# Nanobody variants against prefoldin subunit alpha

The target was prefoldin subunit alpha.

Target sequence: MENESRVNVTEELNYLRSLIESIDGQVNTLIRGLEELRKAHLALTDTNLAVSKETRVAIGAGIFMEATLKLDGKLLVPIGSDIFIHEDPAAARTRLEENMKEVETSISGLNSQRDEISRRYDTILAAAQSQSGENRDVRRNQK

Starting nanobody, numbered sequentially along the chain: DVQLQASGGGSVQAGGSLRLSCVASQNISDLYMMGWYRQVPGSQRERVALIAGILIEYAGSVEGRFTISRDNAKNSIYLQMNNLKPEDSAVYYCRALKNGFYWGQGTQVTVSS

This is the structural model for those sequences.
């Protein structure tokens, strides 16, 4: 019975640690997604881009194409399934800000769950260590 | 580019159930945050459910009635909708995050009283 309880505690601790590692990976992934949203947001607020009509586009193997930006006041925005819509830069910036907040909130939610799991891990570990110490203390007190 | 296909909508009487499916063109392990959204004509889309790893969140209006899940082998997420109410009537969309947010096409859910 006690050996089965110790094995079950070990399995629970291993499970909680694996959840923490999974959360850490997902937070890192969401941070990368947030960086992409921030790049798009910056491009839409950069006044140098707004006045620039010419740029170079890398096409691989160190080869560049010269390109002219289309400054017609609308953006082509993907909505999925290879479908695109035209969107005003101001509307696109607002939508990006909302999406960035959503990702930031999700990261905060994951970090909160990580903290809760870490506290549960520590509580279980301390209880298991305290039970072992109490047994040793009782035996040692028989002087 | 991420392609998402939502399905499973339909008409149901109040108190009924529906299960929505959303199939991704890529492994959903590469899709870091997925969710279900709904939109009533004249309103903005609202988030119904979110799944990001072990993080699962629901809108308060659907908590306890709706369940989001994922099946990595089928590259799919699902929305099980139980005890449906007329106010749940909307077009439902799935969405995924990779290098940006991508939407599936909507599927209509209609709940009659």
């Amino acid at each position: 019975m006690e050996n089965e309880s110790r094995v079950n505690v070990t399995e629970e601790l291993n499970y909680l640690r694996s959840l923490i590692e999974s959360i850490d990976g997902q937070v890192n992934t969401l941070i990368r997604g947030l960086e992409e949203l921030r790049k798009a947001h910056l491009a839409l607020t950069d006044t140098n881009l707004a006045v620039s009509k010419e740029t170079r586009v890398a096409i691989g193997a160190g080869i560049f194409m010269e390109a002219t930006l289309k400054l017609d006041g609308k953006l082509l925005v993907p909505i999925g399934s290879d479908i695109f819509i035209h969107e005003d830069p101001a509307a696109a910036r607002t939508r990006l800000e909302e999406n960035m907040k959503e990702v930031e909130t999700s990261i905060s939610g994951l970090n909160s769950q990580r903290d809760e799991i870490s506290r549960r891990y520590d509580t279980i570990l301390a209880a298991a260590q305290s039970q072992s110490g109490e047994n040793r203390d009782v035996r040692r007190n028989q002087k | 580019d991420v392609q998402l296909q939502a399905s499973g909508g339909g008409s149901v009487q109040a108190g009924g159930s529906l299960r929505l499916s959303c199939v991704a063109s890529q492994n959903i392990s590469d899709l870091y945050m997925m969710g279900w959204y709904r939109q009533v004509p004249g309103s903005q889309r609202e988030r119904v459910a979110l799944i990001a790893g072990i993080l699962i969140e629901y809108a308060g209006s659907v908590e306890g009635r709706f369940t989001i899940s994922r099946d990595n082998a089928k590259n799919s997420i699902y929305l099980q909708m139980n005890n449906l109410k007329p106010e749940d009537s909307a077009v439902y969309y799935c969405r995924a995050l990779k290098n940006g947010f991508y939407w599936g096409q909507g599927t209509q859910v209609t709940v009659s009283s």

All structures and binding outcomes here were computed, not measured.

## Met33Asp

In the starting binder, which served as the first working design, Met33 of CDR1 lay against target Leu30, Glu102, Val103 and Ser106. Changing it to aspartate was predicted to make a looser binder. The variant could not be placed reliably on the target and was dropped. Aspartate probably gave up nonpolar contact while bringing a negative charge close to target Glu102.

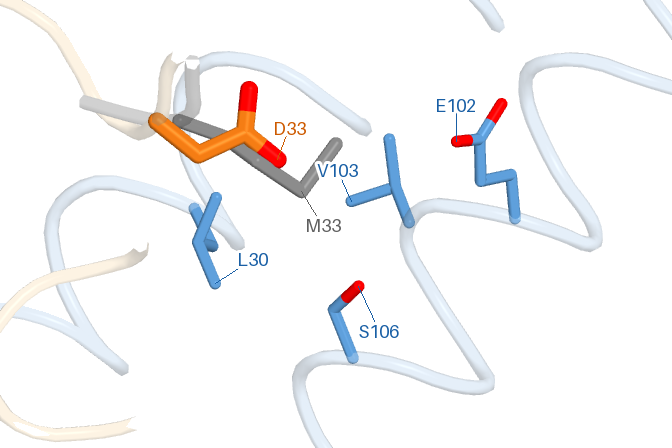
Met33Asp laid onto the earlier pose, with the old side chain gray, the new one orange, and target Leu30, Glu102, Val103 and Ser106 blue. These views use one predicted model apiece and draw its polar contacts as dashes; only those that persist from model to model count as bonds in the text.

## Ile54His

Binder Ile54, in CDR2, rested on target Ile23. Introduced into the working design, Ile54His produced a predicted gain in binding and was kept.

Histidine retained the contact with target Ile23 and reached Leu19. It also formed a hydrogen bond to target Gln26, along with backbone hydrogen bonds to Gln26 and Gln113. Elsewhere, binder Asp1 settled against target Gly80 and Ser81 and hydrogen-bonded to the Ser81 backbone. A polar ring may have suited this patch, where glutamines flank hydrophobic side chains, better than a purely nonpolar group did.

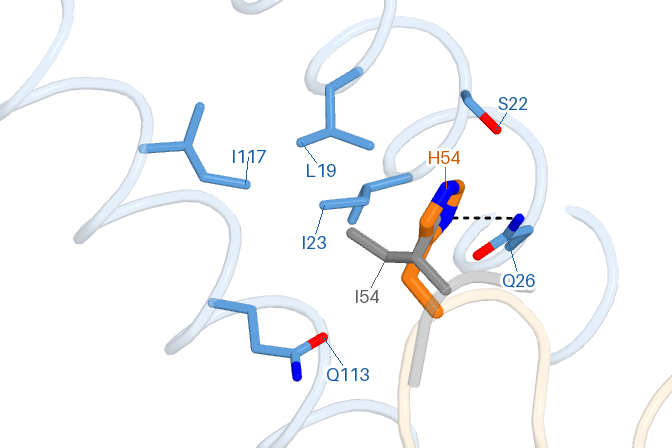
Ile54His with target Leu19, Ile23, Gln26 and Gln113.

## Phe101Arg

Phe101, in the binder's CDR3, sat against target Asn99 and Val103. Following Phe101Arg, the binder was expected to bind much less tightly than the working design. No dependable complex emerged, and phenylalanine stayed. A flexible, charged side chain was likely a poor substitute for an aromatic face covering the nonpolar target Val103.

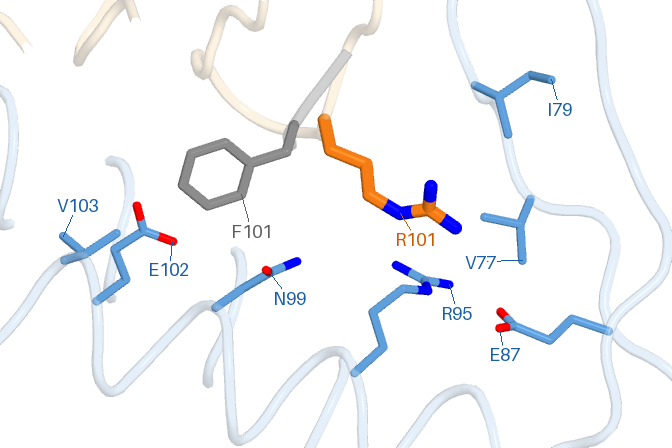
Phe101Arg laid onto the earlier pose, with target Ile79, Asn99, Glu102 and Val103.

## Tyr32Leu

Binder Tyr32, in CDR1, contacted target Thr29. The Tyr32Leu variant was predicted to bind less avidly than the working design and was set aside. Its position on the target was uncertain, so no new contacts could be assigned. Leucine's particular shape may have fitted the helix surface around target Thr29 less well than the ring had.

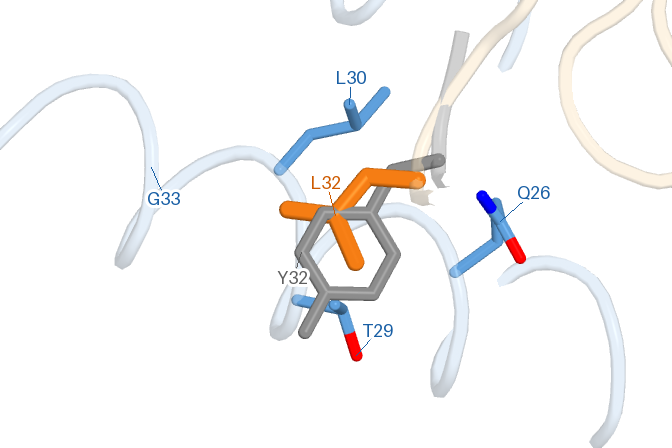
Tyr32Leu with target Gln26, Thr29, Leu30 and Gly33.

## Gly53Phe

Gly53, in the binder's CDR2, only grazed target Gln26. With Gly53Phe in place, predicted binding fell sharply. The variant had no well-defined bound arrangement, and glycine was retained. Light contact need not mean spare room: the ring may have crowded the target helix, or the loop may have needed a backbone conformation that glycine adopts most easily.

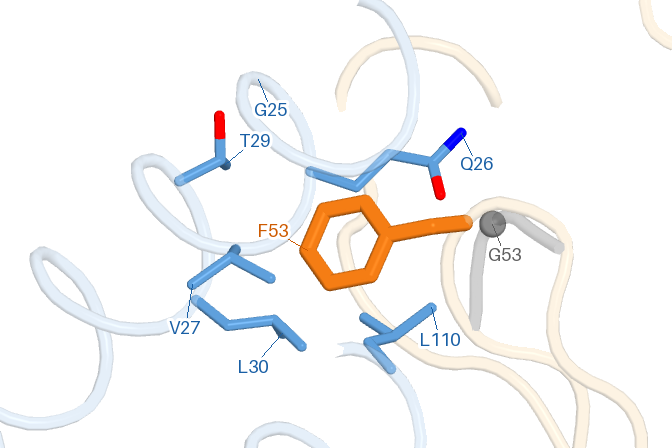
Gly53Phe laid onto the earlier pose, with target Gln26, Thr29, Leu30 and Leu110.

## His54Tyr

Binder His54 touched target Leu19 and Ile23 and took part in hydrogen bonds with Gln26 and Gln113. Within CDR2, His54Tyr was computed to disfavor binding. The modelled complex was too uncertain to interpret, and histidine stayed. Tyrosine can also form hydrogen bonds, but its greater length may have pushed the loop out of register with the target glutamines.

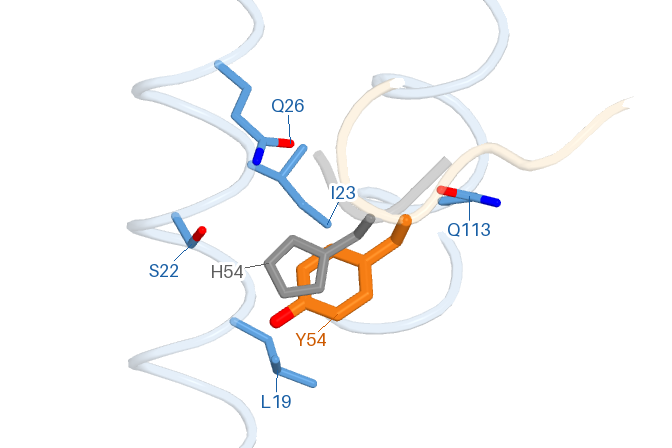
His54Tyr with target Leu19, Ile23, Gln26 and Gln113.

## Met33Phe

Binder Met33 still faced target Leu30, Glu102, Val103 and Ser106. Met33Phe was predicted to make the binder tighter than the working design, and it was carried forward alongside Ile54His.

The ring lay on target Glu102, Val103 and Ser106 but no longer met Leu30. Nearby, binder Tyr32 gained contact with target Gln26, binder Leu97 with target Val103, and binder Phe101 with target Leu37. Binder Asp1 lost its contacts with target Gly80 and Ser81. The broad, rigid ring may have seated CDR1 and CDR3 better on the helices, so that some of the benefit came through its neighbors.

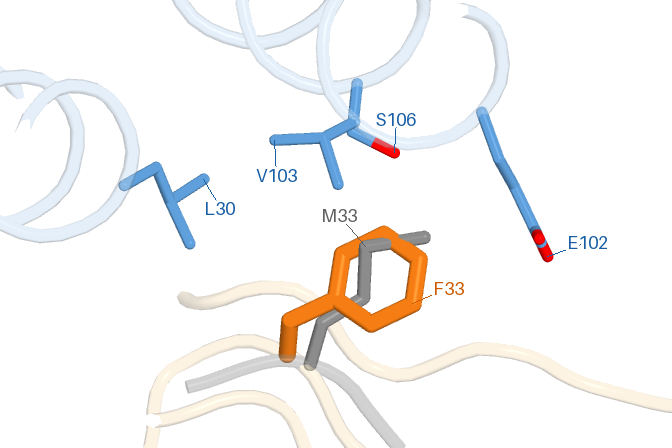
Met33Phe with target Leu30, Glu102, Val103 and Ser106.

## Phe33Ile

The binder's new Phe33 covered target Glu102, Val103 and Ser106. Introduced into the working design, Phe33Ile produced a large loss in predicted binding. No trustworthy placement was found, and phenylalanine was kept. Hydrophobicity alone seemed insufficient here. Isoleucine branches close to the backbone and probably lacked the reach of methionine or phenylalanine.

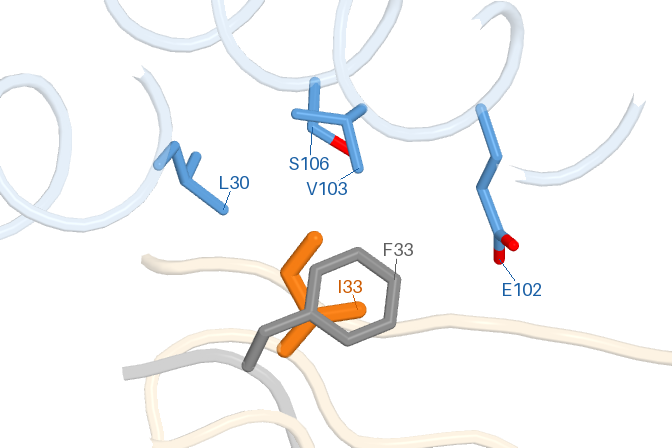
Phe33Ile with target Leu30, Glu102, Val103 and Ser106.

## Gly53Leu

Binder Gly53 had only marginal contact with target Gln26. After Gly53Leu, the binder was expected to hold the target far less tightly. Its binding geometry was unresolved, and the change was discarded. An aliphatic side chain had now fared as badly as an aromatic one, suggesting a need for small size or backbone freedom at this point in CDR2.

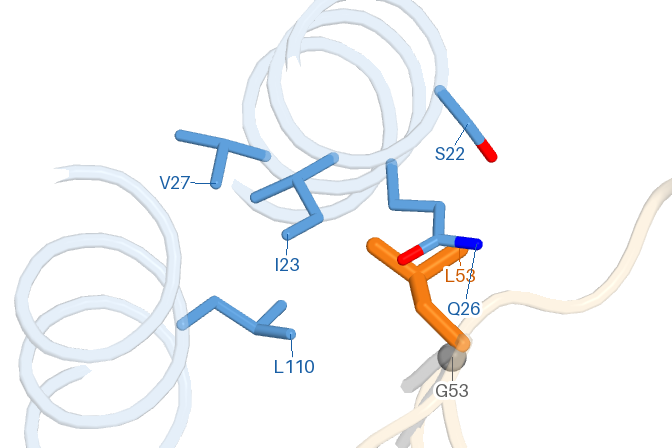
Gly53Leu laid onto the earlier pose, with target Ser22, Ile23, Gln26, Val27 and Leu110.

## Leu50Ile

Leu50, in the binder's CDR2, just brushed target Ser106. The Leu50Ile variant was predicted to bind far less avidly than the working design. It gave no reliable complex, and leucine remained. So faint a contact did not explain so large a loss. Moving the branch toward the backbone might have disturbed the binder's own packing beneath the interface.

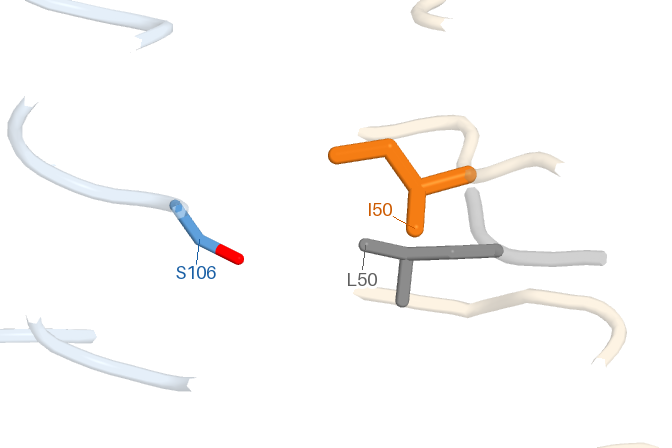
Leu50Ile with target Ser106.

## Arg95Met

Binder Arg95, in CDR3, formed a hydrogen bond to target Asn99 and a salt bridge with target Glu102. With Arg95Met in place, computed binding dropped steeply. The variant could not be positioned with confidence and was not kept. Methionine offers a long side chain but neither arginine's charge nor its hydrogen-bond donors, so the loss of those polar interactions was the likely cause.

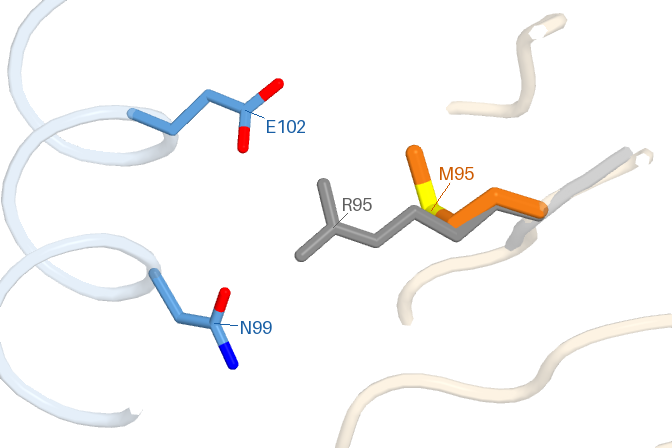
Arg95Met laid onto the earlier pose, with target Asn99 and Glu102.

## Asn99Lys

The binder's own Asn99, in CDR3, made glancing contact with target Glu36. In this loop, Asn99Lys was predicted to strongly disfavor binding. No credible bound structure resulted, and asparagine stayed. The contacts did not account for the loss, since a lysine near a glutamate could in principle form a salt bridge. Asparagine may instead have supported the turn of the loop.

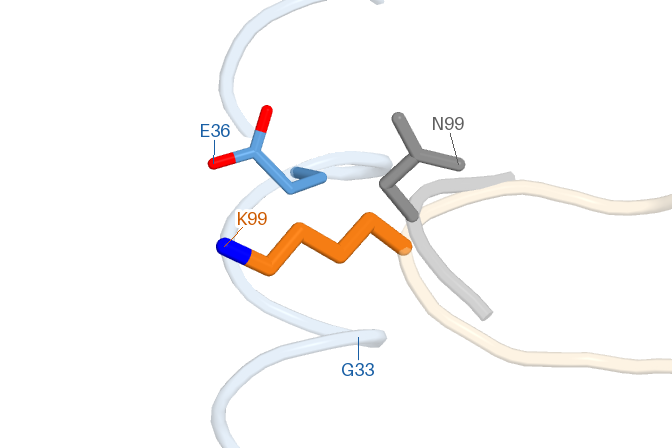
Asn99Lys laid onto the earlier pose, with target Gly33 and Glu36.

## Leu55Phe

Binder Leu55, in CDR2, lay across target Ser106, Gly109 and Leu110. Leu55Phe made a much looser binder than the working design in the prediction. Its placement was doubtful, and leucine was retained. The contacts offered no clear reason for the loss, and this variant alone could not show that size or aromatic character was at fault.

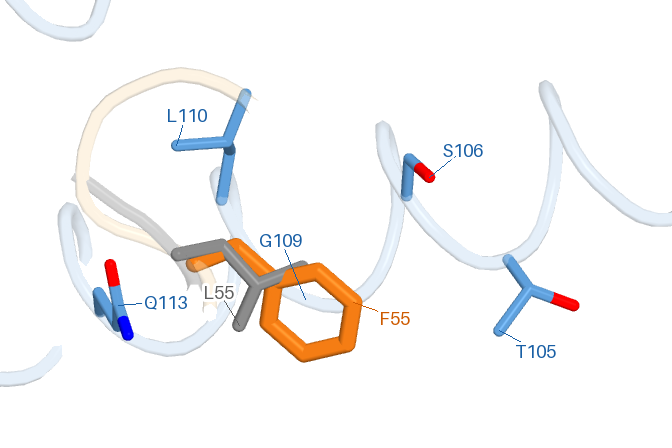
Leu55Phe with target Thr105, Ser106, Gly109, Leu110 and Gln113.

## Tyr32Ile

Binder Tyr32 by now touched both Gln26 and Thr29 of the target. Introduced into the working design, Tyr32Ile produced a gain in predicted binding, and it joined Ile54His and Met33Phe.

Isoleucine kept those contacts and added target Leu30. Binder Asp1 recovered its contacts with target Gly80 and Ser81, including the hydrogen bond to the Ser81 backbone. Packing was lost between binder Phe33 and target Val103, binder Arg47 and target Glu102, and binder Trp103 and target Ile79. Since leucine had done worse than tyrosine, branching at the beta carbon may have been what suited this surface. Leucine had been tried before Met33Phe, however, so the comparison was imperfect.

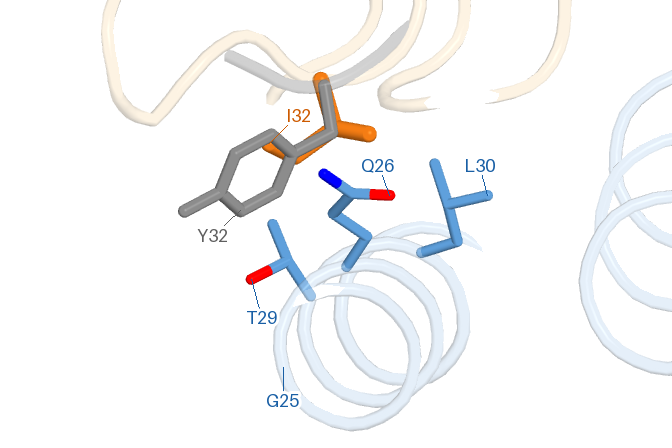
Tyr32Ile with target Gly25, Gln26, Thr29 and Leu30.

## Ile32Val

Binder Ile32 nestled against target Gln26, Thr29 and Leu30. The Ile32Val variant was predicted to bind about as well as the working design, which kept isoleucine. Valine reached the same target residues. Binder Gln3 gained a hydrogen bond to target Asp82, while binder Asp1 lost contact with target Gly80 and Ser81. The shared beta-branched shape appeared to matter more than isoleucine's extra carbon.

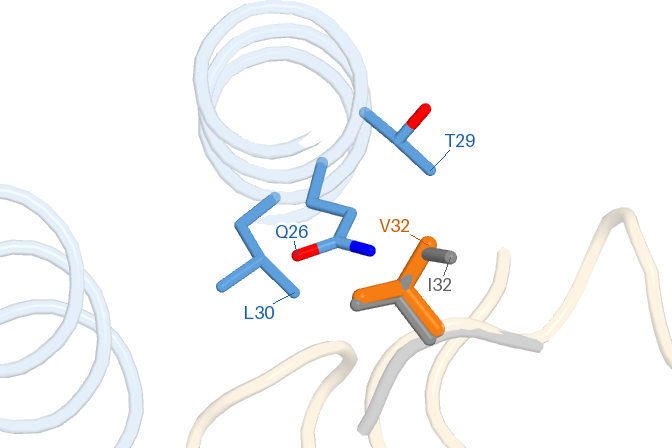
Ile32Val with target Gln26, Thr29 and Leu30.

## Leu55Tyr

Binder Leu55 still rested on target Ser106, Gly109 and Leu110. Following Leu55Tyr, the binder was expected to bind about as tightly as the working design, and leucine stayed. Tyrosine covered the same target residues, so a ring could evidently fit here. Its hydroxyl may have suited a partly exposed position, but the contacts did not explain the contrast with phenylalanine, which had also been tried before Tyr32Ile was adopted.

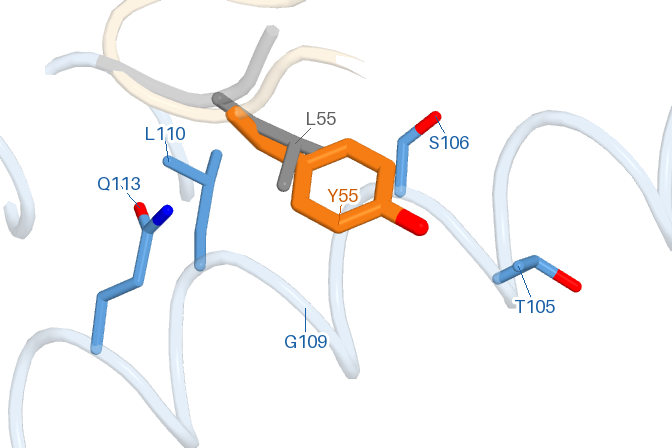
Leu55Tyr with target Thr105, Ser106, Gly109, Leu110 and Gln113.

## His54Thr

Binder His54 combined packing against target Leu19 and Ile23 with hydrogen bonds to Gln26 and Gln113. Within CDR2, His54Thr had a roughly neutral influence on predicted binding, and histidine was retained.

Threonine lost the packing against target Leu19 and Ile23, but preserved the hydrogen bonds and added another to Gln113. Binder Asp1 lost its packing against target Ser81 and Asp82 and its hydrogen bond to the Ser81 backbone. The added polar contact may have offset the lost packing, which pointed to engagement of the glutamines as the useful feature common to histidine and threonine.

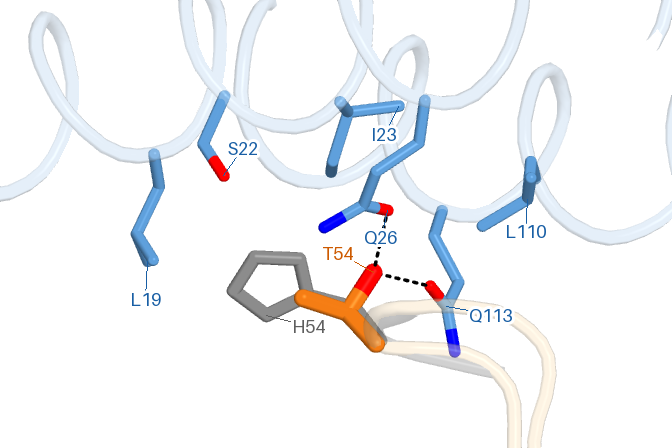
His54Thr with target Leu19, Ile23, Gln26 and Gln113.

## Tyr32Ile/Met33Phe/Ile54His

The best design overall carried Tyr32Ile/Met33Phe/Ile54His. It was predicted to bind far better than the starting nanobody, and its interface was modelled with confidence.

Final sequence: DVQLQASGGGSVQAGGSLRLSCVASQNISDLIFMGWYRQVPGSQRERVALIAGHLIEYAGSVEGRFTISRDNAKNSIYLQMNNLKPEDSAVYYCRALKNGFYWGQGTQVTVSS

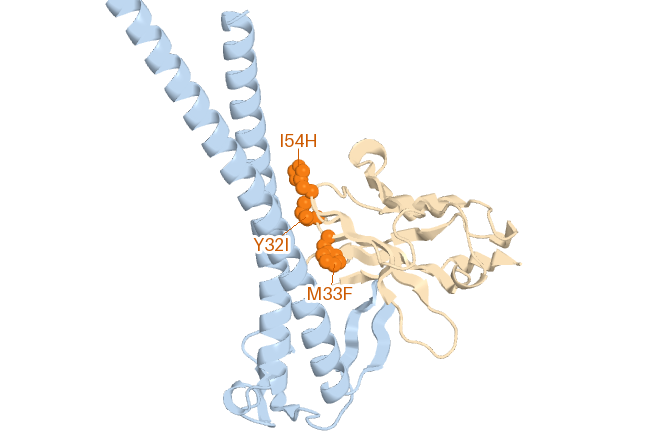
The whole final complex, with the target pale blue, the binder pale orange and the Tyr32Ile/Met33Phe/Ile54His side chains as orange spheres.

The predictions favored closely fitted nonpolar side chains on the target's helices, supported by specific polar contacts. In the binder's CDR1, position 32 did best with beta-branched isoleucine or valine against target Gln26, Thr29 and Leu30, and position 33 with phenylalanine over target Glu102 and Ser106. In CDR2, position 54 favored histidine or threonine engaging target Gln26 and Gln113, while position 55 accepted leucine or tyrosine over target Ser106, Gly109 and Leu110.

In CDR3, the predictions favored keeping binder Arg95 paired with target Asn99 and Glu102, and binder Phe101 against target Leu37, Asn99 and Val103. Binder framework residues Tyr37 and Arg47 also engaged target Glu102, and the binder's N terminus, Tyr102 and Trp103 met the target stretch from Pro78 to Asp82, although none of these was varied.

The predictions argued against putting a charge in place of the nonpolar contacts at binder positions 33 and 101, or removing the charge at 95. Leucine at 32, isoleucine at 33, tyrosine at 54 and phenylalanine at 55 were also disfavored in the designs where they were tried. Binder Leu50, Gly53 and Asn99 were best left alone: they scarcely met the target, yet every change tried there caused a large loss in predicted binding.